A minibinder for a Nitrospirota lipoprotein domain

The surface this binder covers is a long beta strand and the helical face beside it, where hydrophobic side chains lie among charged and polar ones. It belongs to an ABC-type transport auxiliary lipoprotein component domain-containing protein from Nitrospirota.

Here is the target: MNTPSTYGRLLWCLAAMLLLSGCQGTGNTVNFDPRALSAAPNRTGSVHGNDLTIVVEPFQDARPQQQRLGSRTHLWGGATNFSAWNGNISEGMASLAIDYLKQRQWQASRGMADQMGEASSADVTLMGTVLSLNANAKSGFGFTDIVVDMKVRFEAKNKVDGSSVRMVLGANGTDTVAVFDPKDVDHLINLVAKDLYNQLFQDLAVKDKAVHLQPGRS

And here is our starting minibinder, 89 residues long: MPSLEELLENDPEFRREIRRRFAEGSRELFRELRERYGDELEEDGEQEVSASWEEIDEDGRPVRRRIVIRFSKSGPLAIINLAPLEEVR

Backbone model:
């Protein structure tokens, strides 16, 4: 009767299956393509700048680790890496800004780096510097916690008098899901970016073809 | 019971704790905000509160700080925007 040999084979098969599962969940990269959420008008979403033209330049990427958005940490210790817009954060964040401006009825367009003369013809030039953009997920027993944070330095330059509004805005968001789906990270990035841009445009007031800080915000 | 807006405006220790807990990504903070302050929300509604104050930063410089907290009854929640604001003419 060879009972230990039978148990040894069963344990070997179980260990092999566990090892294979661990390897399959490690080292992969998931790329997100966050897009502006469709937004219903709300009380905090006042329409500004209907007669104002605004151009959005590509953003500068000043993140300390530009190759990394974040990762999902699995319960067994492995990780899946995250990326957004195939690493082109400068264009991705600028595209979101344009989308949110258009949803608020602003006359917004994309600035092209080699057409500086046309960029300067708009009433306002919006520039941004991405200081941080992180998306991380930690999976535990029966849940996954997702955290997104972003921080952007904005500058809006007025053509009429050469004045600027500068501000640094940050936004954080979290979510907890029972069964992790990469789309949950994409959705949270989008919600956090929406809050960032909603706050930016709430902080601005339009007067005489120029943007200024809202009264009581300076 | 003081409102969330009153606490943000008047309690520097509460503001520090909120900023600390958001920086850590605390899901318990989101649950507490919903439990304590979510009674005013409709099924699909959101609450947004803000406060600003002036303080001295780590380098001894005066700065204007701001918190905006937005949360809803369900789903992902509680976004804090921290913004030193500057207008240049």
């Amino acid at each position: 009767m060879n009972t230990p040999s039978t148990y040894g084979r069963l344990l070997w098969c179980l260990a092999a299956m566990l090892l294979l599962s661990g390897c399959q969940g490690t080292g992969n990269t998931v790329n997100f393509d966050p897009r502006a959420l469709s937004a219903a008008p709300n009380r905090t979403g006042s329409v500004h700048g209907n007669d104002l033209t605004i151009v959005v330049e590509p953003f500068q990427d000043a993140r300390p680790q530009q190759q990394r958005l974040g990762s999902r940490t699995h319960l067994w210790g492995g990780a899946t890496n995250f990326s957004a817009w195939n690493g082109n954060i400068s264009e991705g964040m600028a595209s979101l800004a344009i989308d949110y401006l258009k949803q608020r009825q602003w006359q917004a367009s994309r600035g092209m780096a080699d057409q500086m003369g046309e960029a300067s013809s708009a009433d306002v030039t919006l520039m941004g510097t991405v200081l941080s953009l992180n998306a991380n997920a930690k999976s535990g027993f029966g849940f996954t916690d997702i955290v997104v944070d972003m921080k952007v330095r904005f500058e809006a330059k007025n053509k009429v008098d050469g004045s600027s509004v500068r501000m640094v805005l940050g936004a954080n968001g979290t979510d907890t899901v029972a069964v992790f789906d990469p789309k949950d990270v994409d959705h949270l990035i989008n919600l956090v970016a929406k809050d960032l841009y909603n706050q930016l445009f709430q902080d601005l007031a339009v007067k005489d073809k120029a943007v200024h800080l809202q009264p009581g915000r300076s | 019971m003081p409102s969330l807006e009153e606490l943000l405006e008047n309690d520097p220790e509460f503001r520090r704790e909120i900023r600390r807990r958001f920086a850590e990504g605390s899901r318990e903070l989101f649950r507490e905000l919903r439990e304590r302050y979510g009674d005013e929300l409709e099924e699909d509604g959101e609450q947004e509160v803000s406060a600003s104050w002036e303080e001295i930063d780590e380098d001894g410089r005066p700065v204007r700080r701001r918190i905006v907290i937005r949360f809803s009854k369900s789903g992902p929640l509680a976004i804090i925007n921290l913004a030193p604001l500057e207008e240049v003419r």

Every structure and outcome here is a computed prediction, with nothing measured at the bench.

At the start, the binder's third strand pairs with the target, its Leu77, Glu86 and Val88 making backbone hydrogen bonds to target Thr174, Arg166 and Ser164. Binder arginines 27, 66 and 70 form salt bridges with target aspartates. Each step is built on the current lead, meaning the best design so far, and compared with it.

We begin with Asn81Tyr on the third strand, where the asparagine just brushes target Gly170 and Ala171. Adding this change should make binding little different, so we keep the starting design. The tyrosine makes a backbone hydrogen bond to target Gly170, a bond that needs no aromatic ring, which may be why the larger side chain adds little.

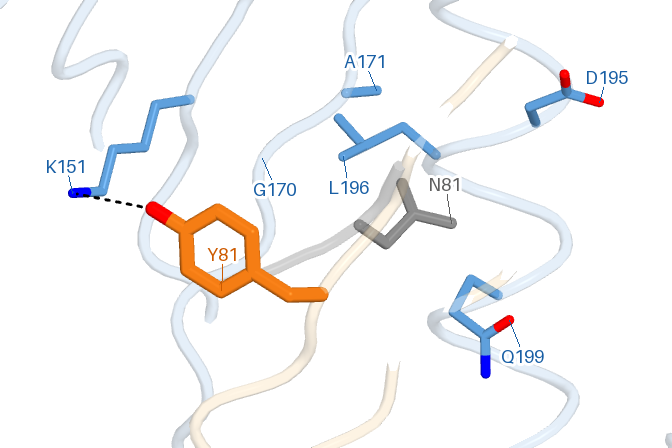
Asn81Tyr is shown with the old side chain in gray, the new one in orange, and target residues including Gly170, Ala171 and Gln199 in blue. In every panel, a dashed line is a polar contact in that particular model; the text goes by what most predictions agree on, which may be fewer bonds.

Next is Arg70Lys on the second strand, where the arginine forms a salt bridge with target Asp195. Following this change, the binder is predicted to bind about as strongly as before, and the current lead stands. Lysine keeps the bridge and rests against the aspartate, suggesting that either positive side chain will serve.

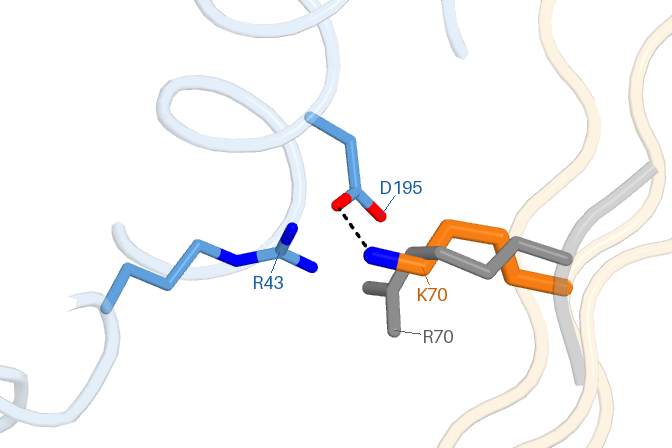
Arg70Lys is shown with target Arg43 and Asp195.

Leu85Trp replaces a third-strand leucine in light contact with target Arg166, Met167, Asp203 and Leu213. Judged against the current lead, it confers diminished predicted binding, and we set it aside. The variant cannot be placed reliably on the target, so we can only suspect that tryptophan is too bulky here.

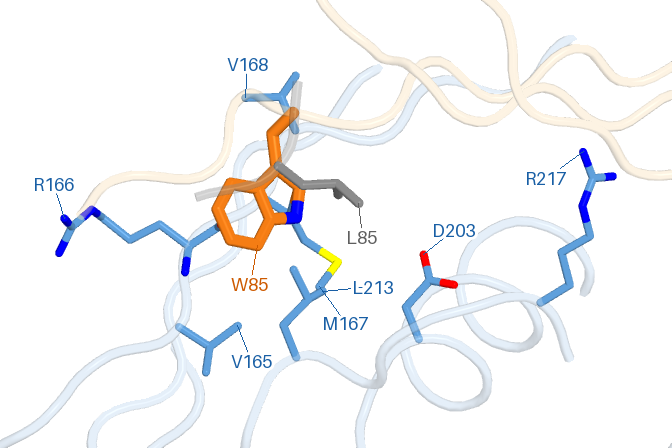
Leu85Trp is shown among target Arg166, Met167, Asp203 and Leu213.

Now take Arg27Glu with Ala83Gly. The arginine, on the third helix, lies against target Phe143 and bridges to Asp145, while the third-strand alanine grazes target Val168. Introduced into the current lead, the pair produces a large loss in computed binding and is dropped. No dependable arrangement emerges. Glutamate might repel the aspartate, and glycine might loosen the strand, but we cannot separate the two.

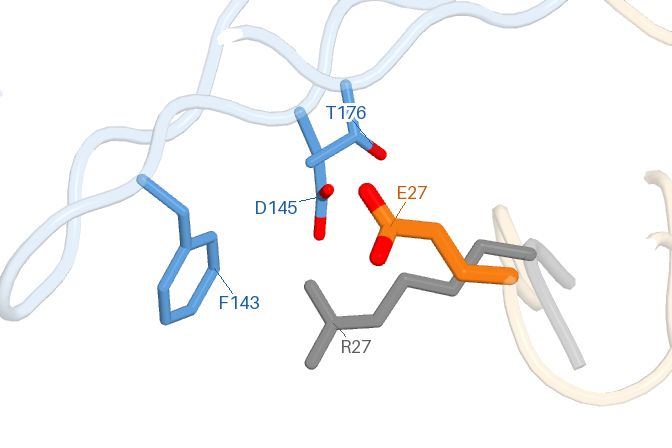
Arg27Glu is laid onto the earlier design's pose, near target Phe143, Asp145 and Thr176.

Leu77His and Glu87Met alter opposite ends of the third strand. The leucine pairs through its backbone with target Thr174. The glutamate sits against target Val165, His212 and Leu213, hydrogen bonding to the histidine. In the prediction, this double change greatly weakens binding, so neither is kept. The binder's position becomes uncertain. Methionine cannot replace the glutamate's hydrogen bonding, and histidine is more polar than leucine, so either could contribute.

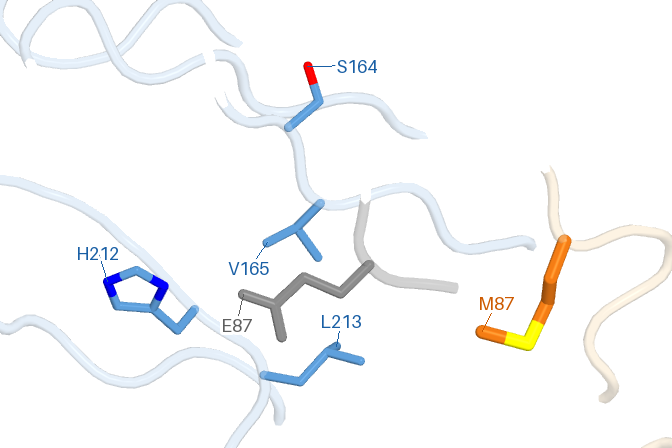
Glu87Met is laid onto the earlier design's pose, beside target Val165, His212 and Leu213.

Arg27His comes with Ile79Lys. The arginine, remember, meets target Phe143 and Asp145, and the third-strand isoleucine skims target Ala171, Asn172 and Gly173. With these changes, modelled binding weakens, and the current lead stays. There is no trustworthy structure to inspect. A mostly uncharged histidine may give up the salt bridge, or lysine may suit the strand less well.

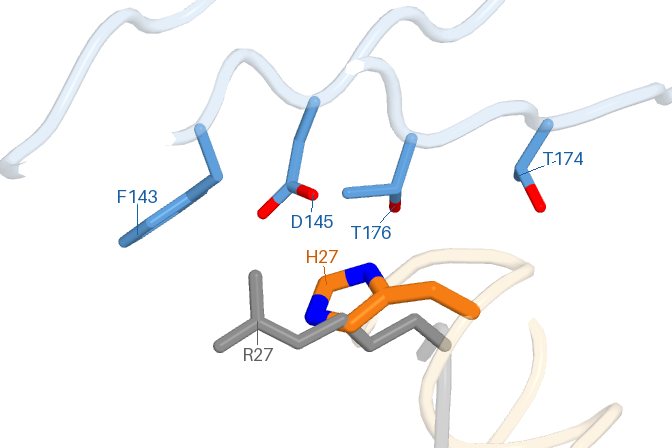
Arg27His is laid onto the earlier design's pose, near target Phe143 and Asp145.

Consider Phe30Gln with Arg66Pro. The phenylalanine, on the third helix, leans on target Thr174, and the second-strand arginine pairs with target Asp203. Adding both should make binding weaker, and we leave them behind. The new contacts cannot be read with confidence. Proline removes a charge and tends to disrupt strands, although the glutamine may share responsibility.

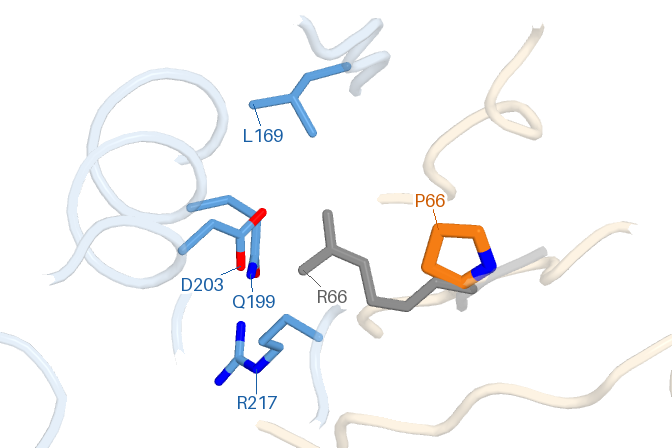
Arg66Pro is laid onto the earlier design's pose, near target Leu169, Gln199 and Asp203.

Ile79Thr revisits the isoleucine that skims target Ala171, Asn172 and Gly173. Following this change, the binder is expected to bind more weakly, so isoleucine stays. No reliable placement results, and those faint original contacts do not explain the loss. Both threonine and lysine are more polar than isoleucine, so hydrophobic character may matter here.

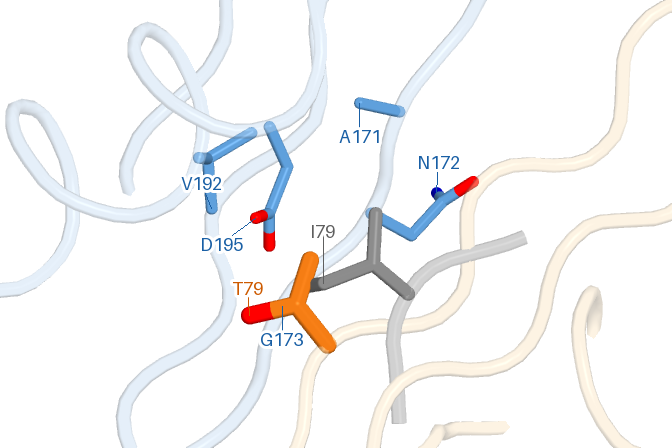
Ile79Thr is laid onto the earlier design's pose, beside target Ala171, Asn172 and Gly173.

Now we have Asn81Tyr with Pro84Val, both on the third strand. The asparagine brushes target Gly170 and Ala171, and the proline has only glancing contact with target Met167 and Val168. Judged against the current lead, the pair confers greatly improved predicted binding, and we carry both forward.

The binder shifts. Its Val84 makes a backbone hydrogen bond with target Val168, its Tyr81 settles against target Gln199, and its Ser26 meets target Asn172. Proline lacks the backbone amide hydrogen used in strand pairing, so valine plausibly fills a gap in the ladder of hydrogen bonds. Since tyrosine alone made little difference, valine matters, though we cannot say whether it needs the tyrosine.

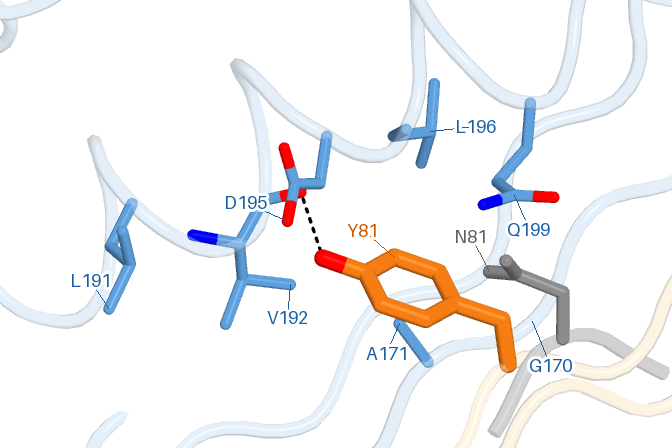
Asn81Tyr is shown with target Gly170, Ala171, Asp195, Leu196 and Gln199.

Leu85Phe changes a leucine that now nestles against target Met167, Asp203 and Leu213. Introduced into the current lead, it produces a loss in computed binding and is not kept. Phenylalanine makes only faint contact with target Val165, Arg166, Met167 and Leu169. Together with the tryptophan result, this suggests that aromatic rings fit this spot poorly.

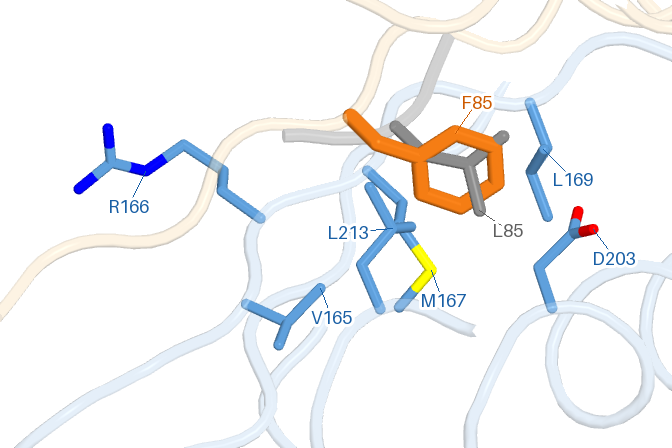
Leu85Phe is shown among target Met167, Leu169, Asp203 and Leu213.

Leu77Pro and Ala78Lys sit at the beginning of the third strand. In the current lead, the leucine touches target Leu191 and the alanine pairs through its backbone with target Thr174. As modelled, these changes weaken binding, and we drop both. Yet lysine keeps the backbone bond, and proline contacts target Leu188 and Leu191. Binder Pro76 does lose its contact with target Asp175, perhaps because adjacent prolines constrain the turn, but neither change is tested alone.

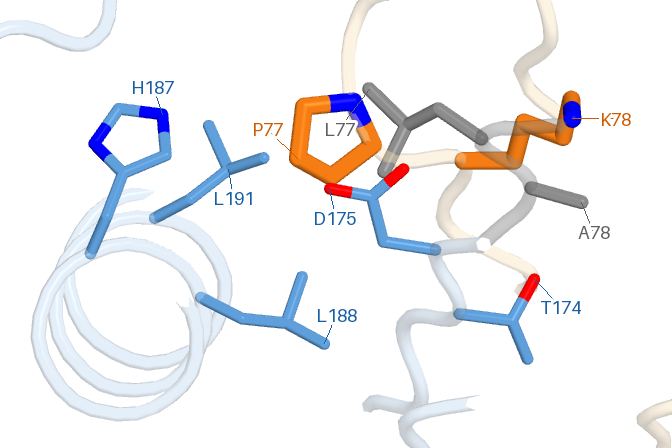
Leu77Pro and Ala78Lys are shown with target Thr174, Asp175, Leu188 and Leu191.

Tyr81Pro replaces the third-strand tyrosine lying against target Gln199. With this change, predicted binding weakens sharply, so tyrosine remains. The binder moves, and its Pro81 makes a backbone hydrogen bond with target Thr174, well along the strand. Binder Ser26 and Pro76 lose their respective contacts with target Asn172 and Asp175. A proline in mid-strand probably upsets the alignment of the paired strands.

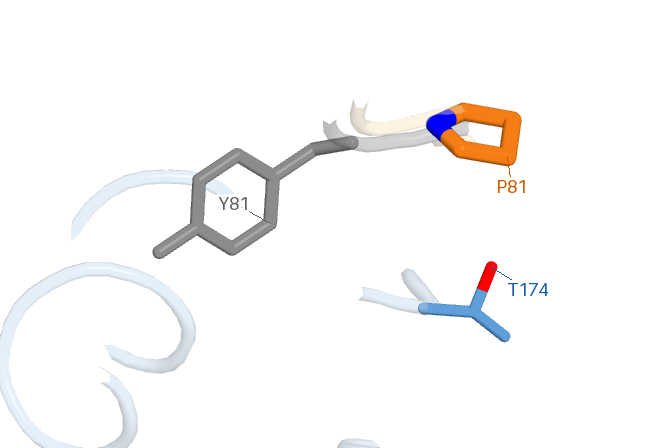
Tyr81Pro is shown near target Thr174, with the old binder laid onto the new pose.

Pro76Leu lies in the loop just before the third strand, where proline rests on target Asp175. Adding it should make binding weaker, and we keep the proline. Leucine scarcely reaches target Thr174 and Asp175. Binder Ser26 trades target Asn172 for Thr174, while binder Arg27 and Arg66 gain contacts with target Phe143 and Gln199, respectively. Those gains apparently do not compensate, and proline's rigidity may be useful in this loop.

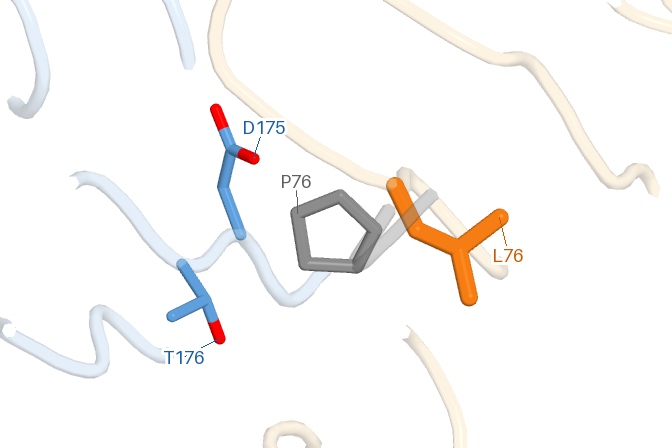
Pro76Leu is shown beside target Asp175 and Thr176.

Phe30Thr replaces the third-helix ring that leans on target Thr174. Following this change, the binder is predicted to bind more strongly, and it becomes the current lead. Threonine itself only grazes target Asn172, but the binder repositions. Its Phe22 now lies against target Lys151 and Val168, with a backbone hydrogen bond to the lysine, while its Ser26 and Pro76 let go of target Asn172 and Asp175. Removing the ring may allow a better fit elsewhere. Glutamine also removed it, but any benefit could have been hidden by Arg66Pro.

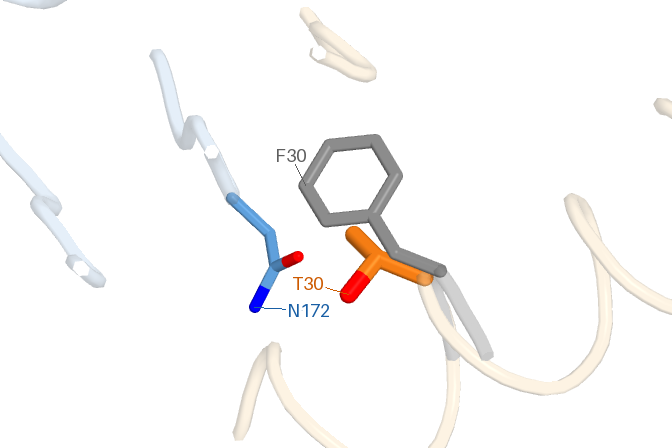
Phe30Thr is shown near target Asn172, with the old binder laid onto the new pose.

Val68Thr changes a second-strand valine in slight contact with target Gln199 and Asp203. Judged against the current lead, it confers diminished computed binding, so valine stays. Threonine sits against target Gln199, and the salt bridge to target Arg43 passes from binder Glu46 to Glu48. Binder Arg27 and Ile80 lose their packing against target Asp149 and Asn172, respectively. The cost may lie in these indirect adjustments, since the local contact does not explain it.

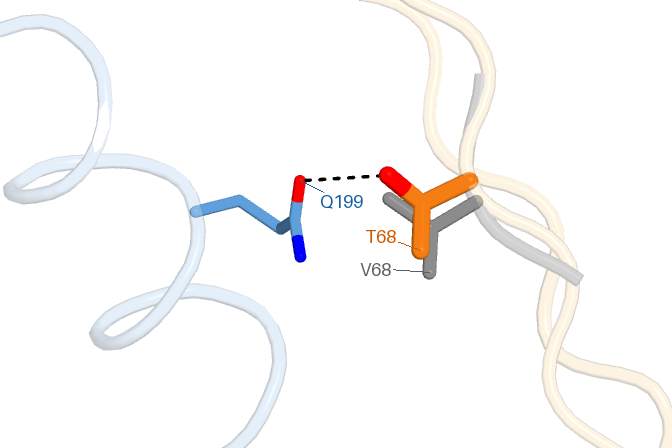
Val68Thr is shown near target Gln199, with the old binder laid onto the new pose.

The best design of the series carries Phe30Thr, Asn81Tyr and Pro84Val, and its predicted binding is far better than that of the start.

Its sequence is: MPSLEELLENDPEFRREIRRRFAEGSRELTRELRERYGDELEEDGEQEVSASWEEIDEDGRPVRRRIVIRFSKSGPLAIIYLAVLEEVR

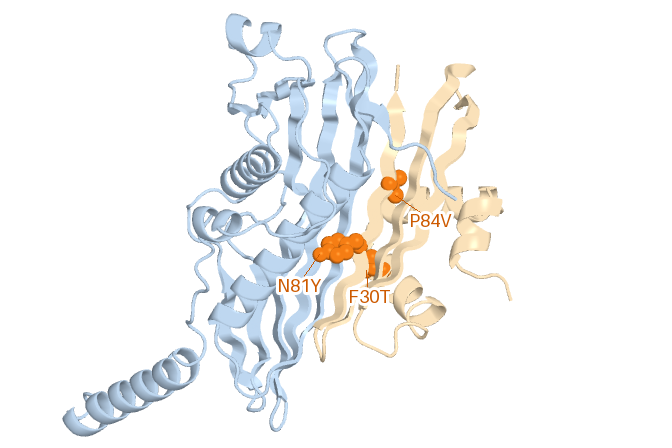
The whole final complex is shown with the target in pale blue, the binder in pale orange, and the side chains that differ from the start as orange spheres.

So what does this target want? Above all, the predictions favor an uninterrupted partner strand. In the confidently modelled final interface, binder residues 78, 80, 82, 84, 86 and 88 pair through their backbones with target Thr174, Asn172, Gly170, Val168, Arg166 and Ser164. That argues for a strand-forming residue such as valine at 84, and against proline at 81 or 84, although proline is preferred to leucine in the loop at 76.

Along the binder's strand, they favor isoleucine at 79 and leucine at 85, the latter fitting against target Met167 and Leu213. Binder Tyr81 ends up against target Ala171 and Leu196 and hydrogen bonds to Asp195. Binder Leu77 covers target Leu191, Glu87 bonds to target His212, Arg66 bridges to target Asp203, and Arg27 meets target Asp149. These four look worth keeping, though each was changed only in a pair. At binder position 70, arginine and lysine fared alike in the starting design, and at 30 the smaller threonine is favored over phenylalanine. The predictions discourage aromatic bulk at 85, polar replacements at 68 and 79, and changes that interrupt the pairing of the strands.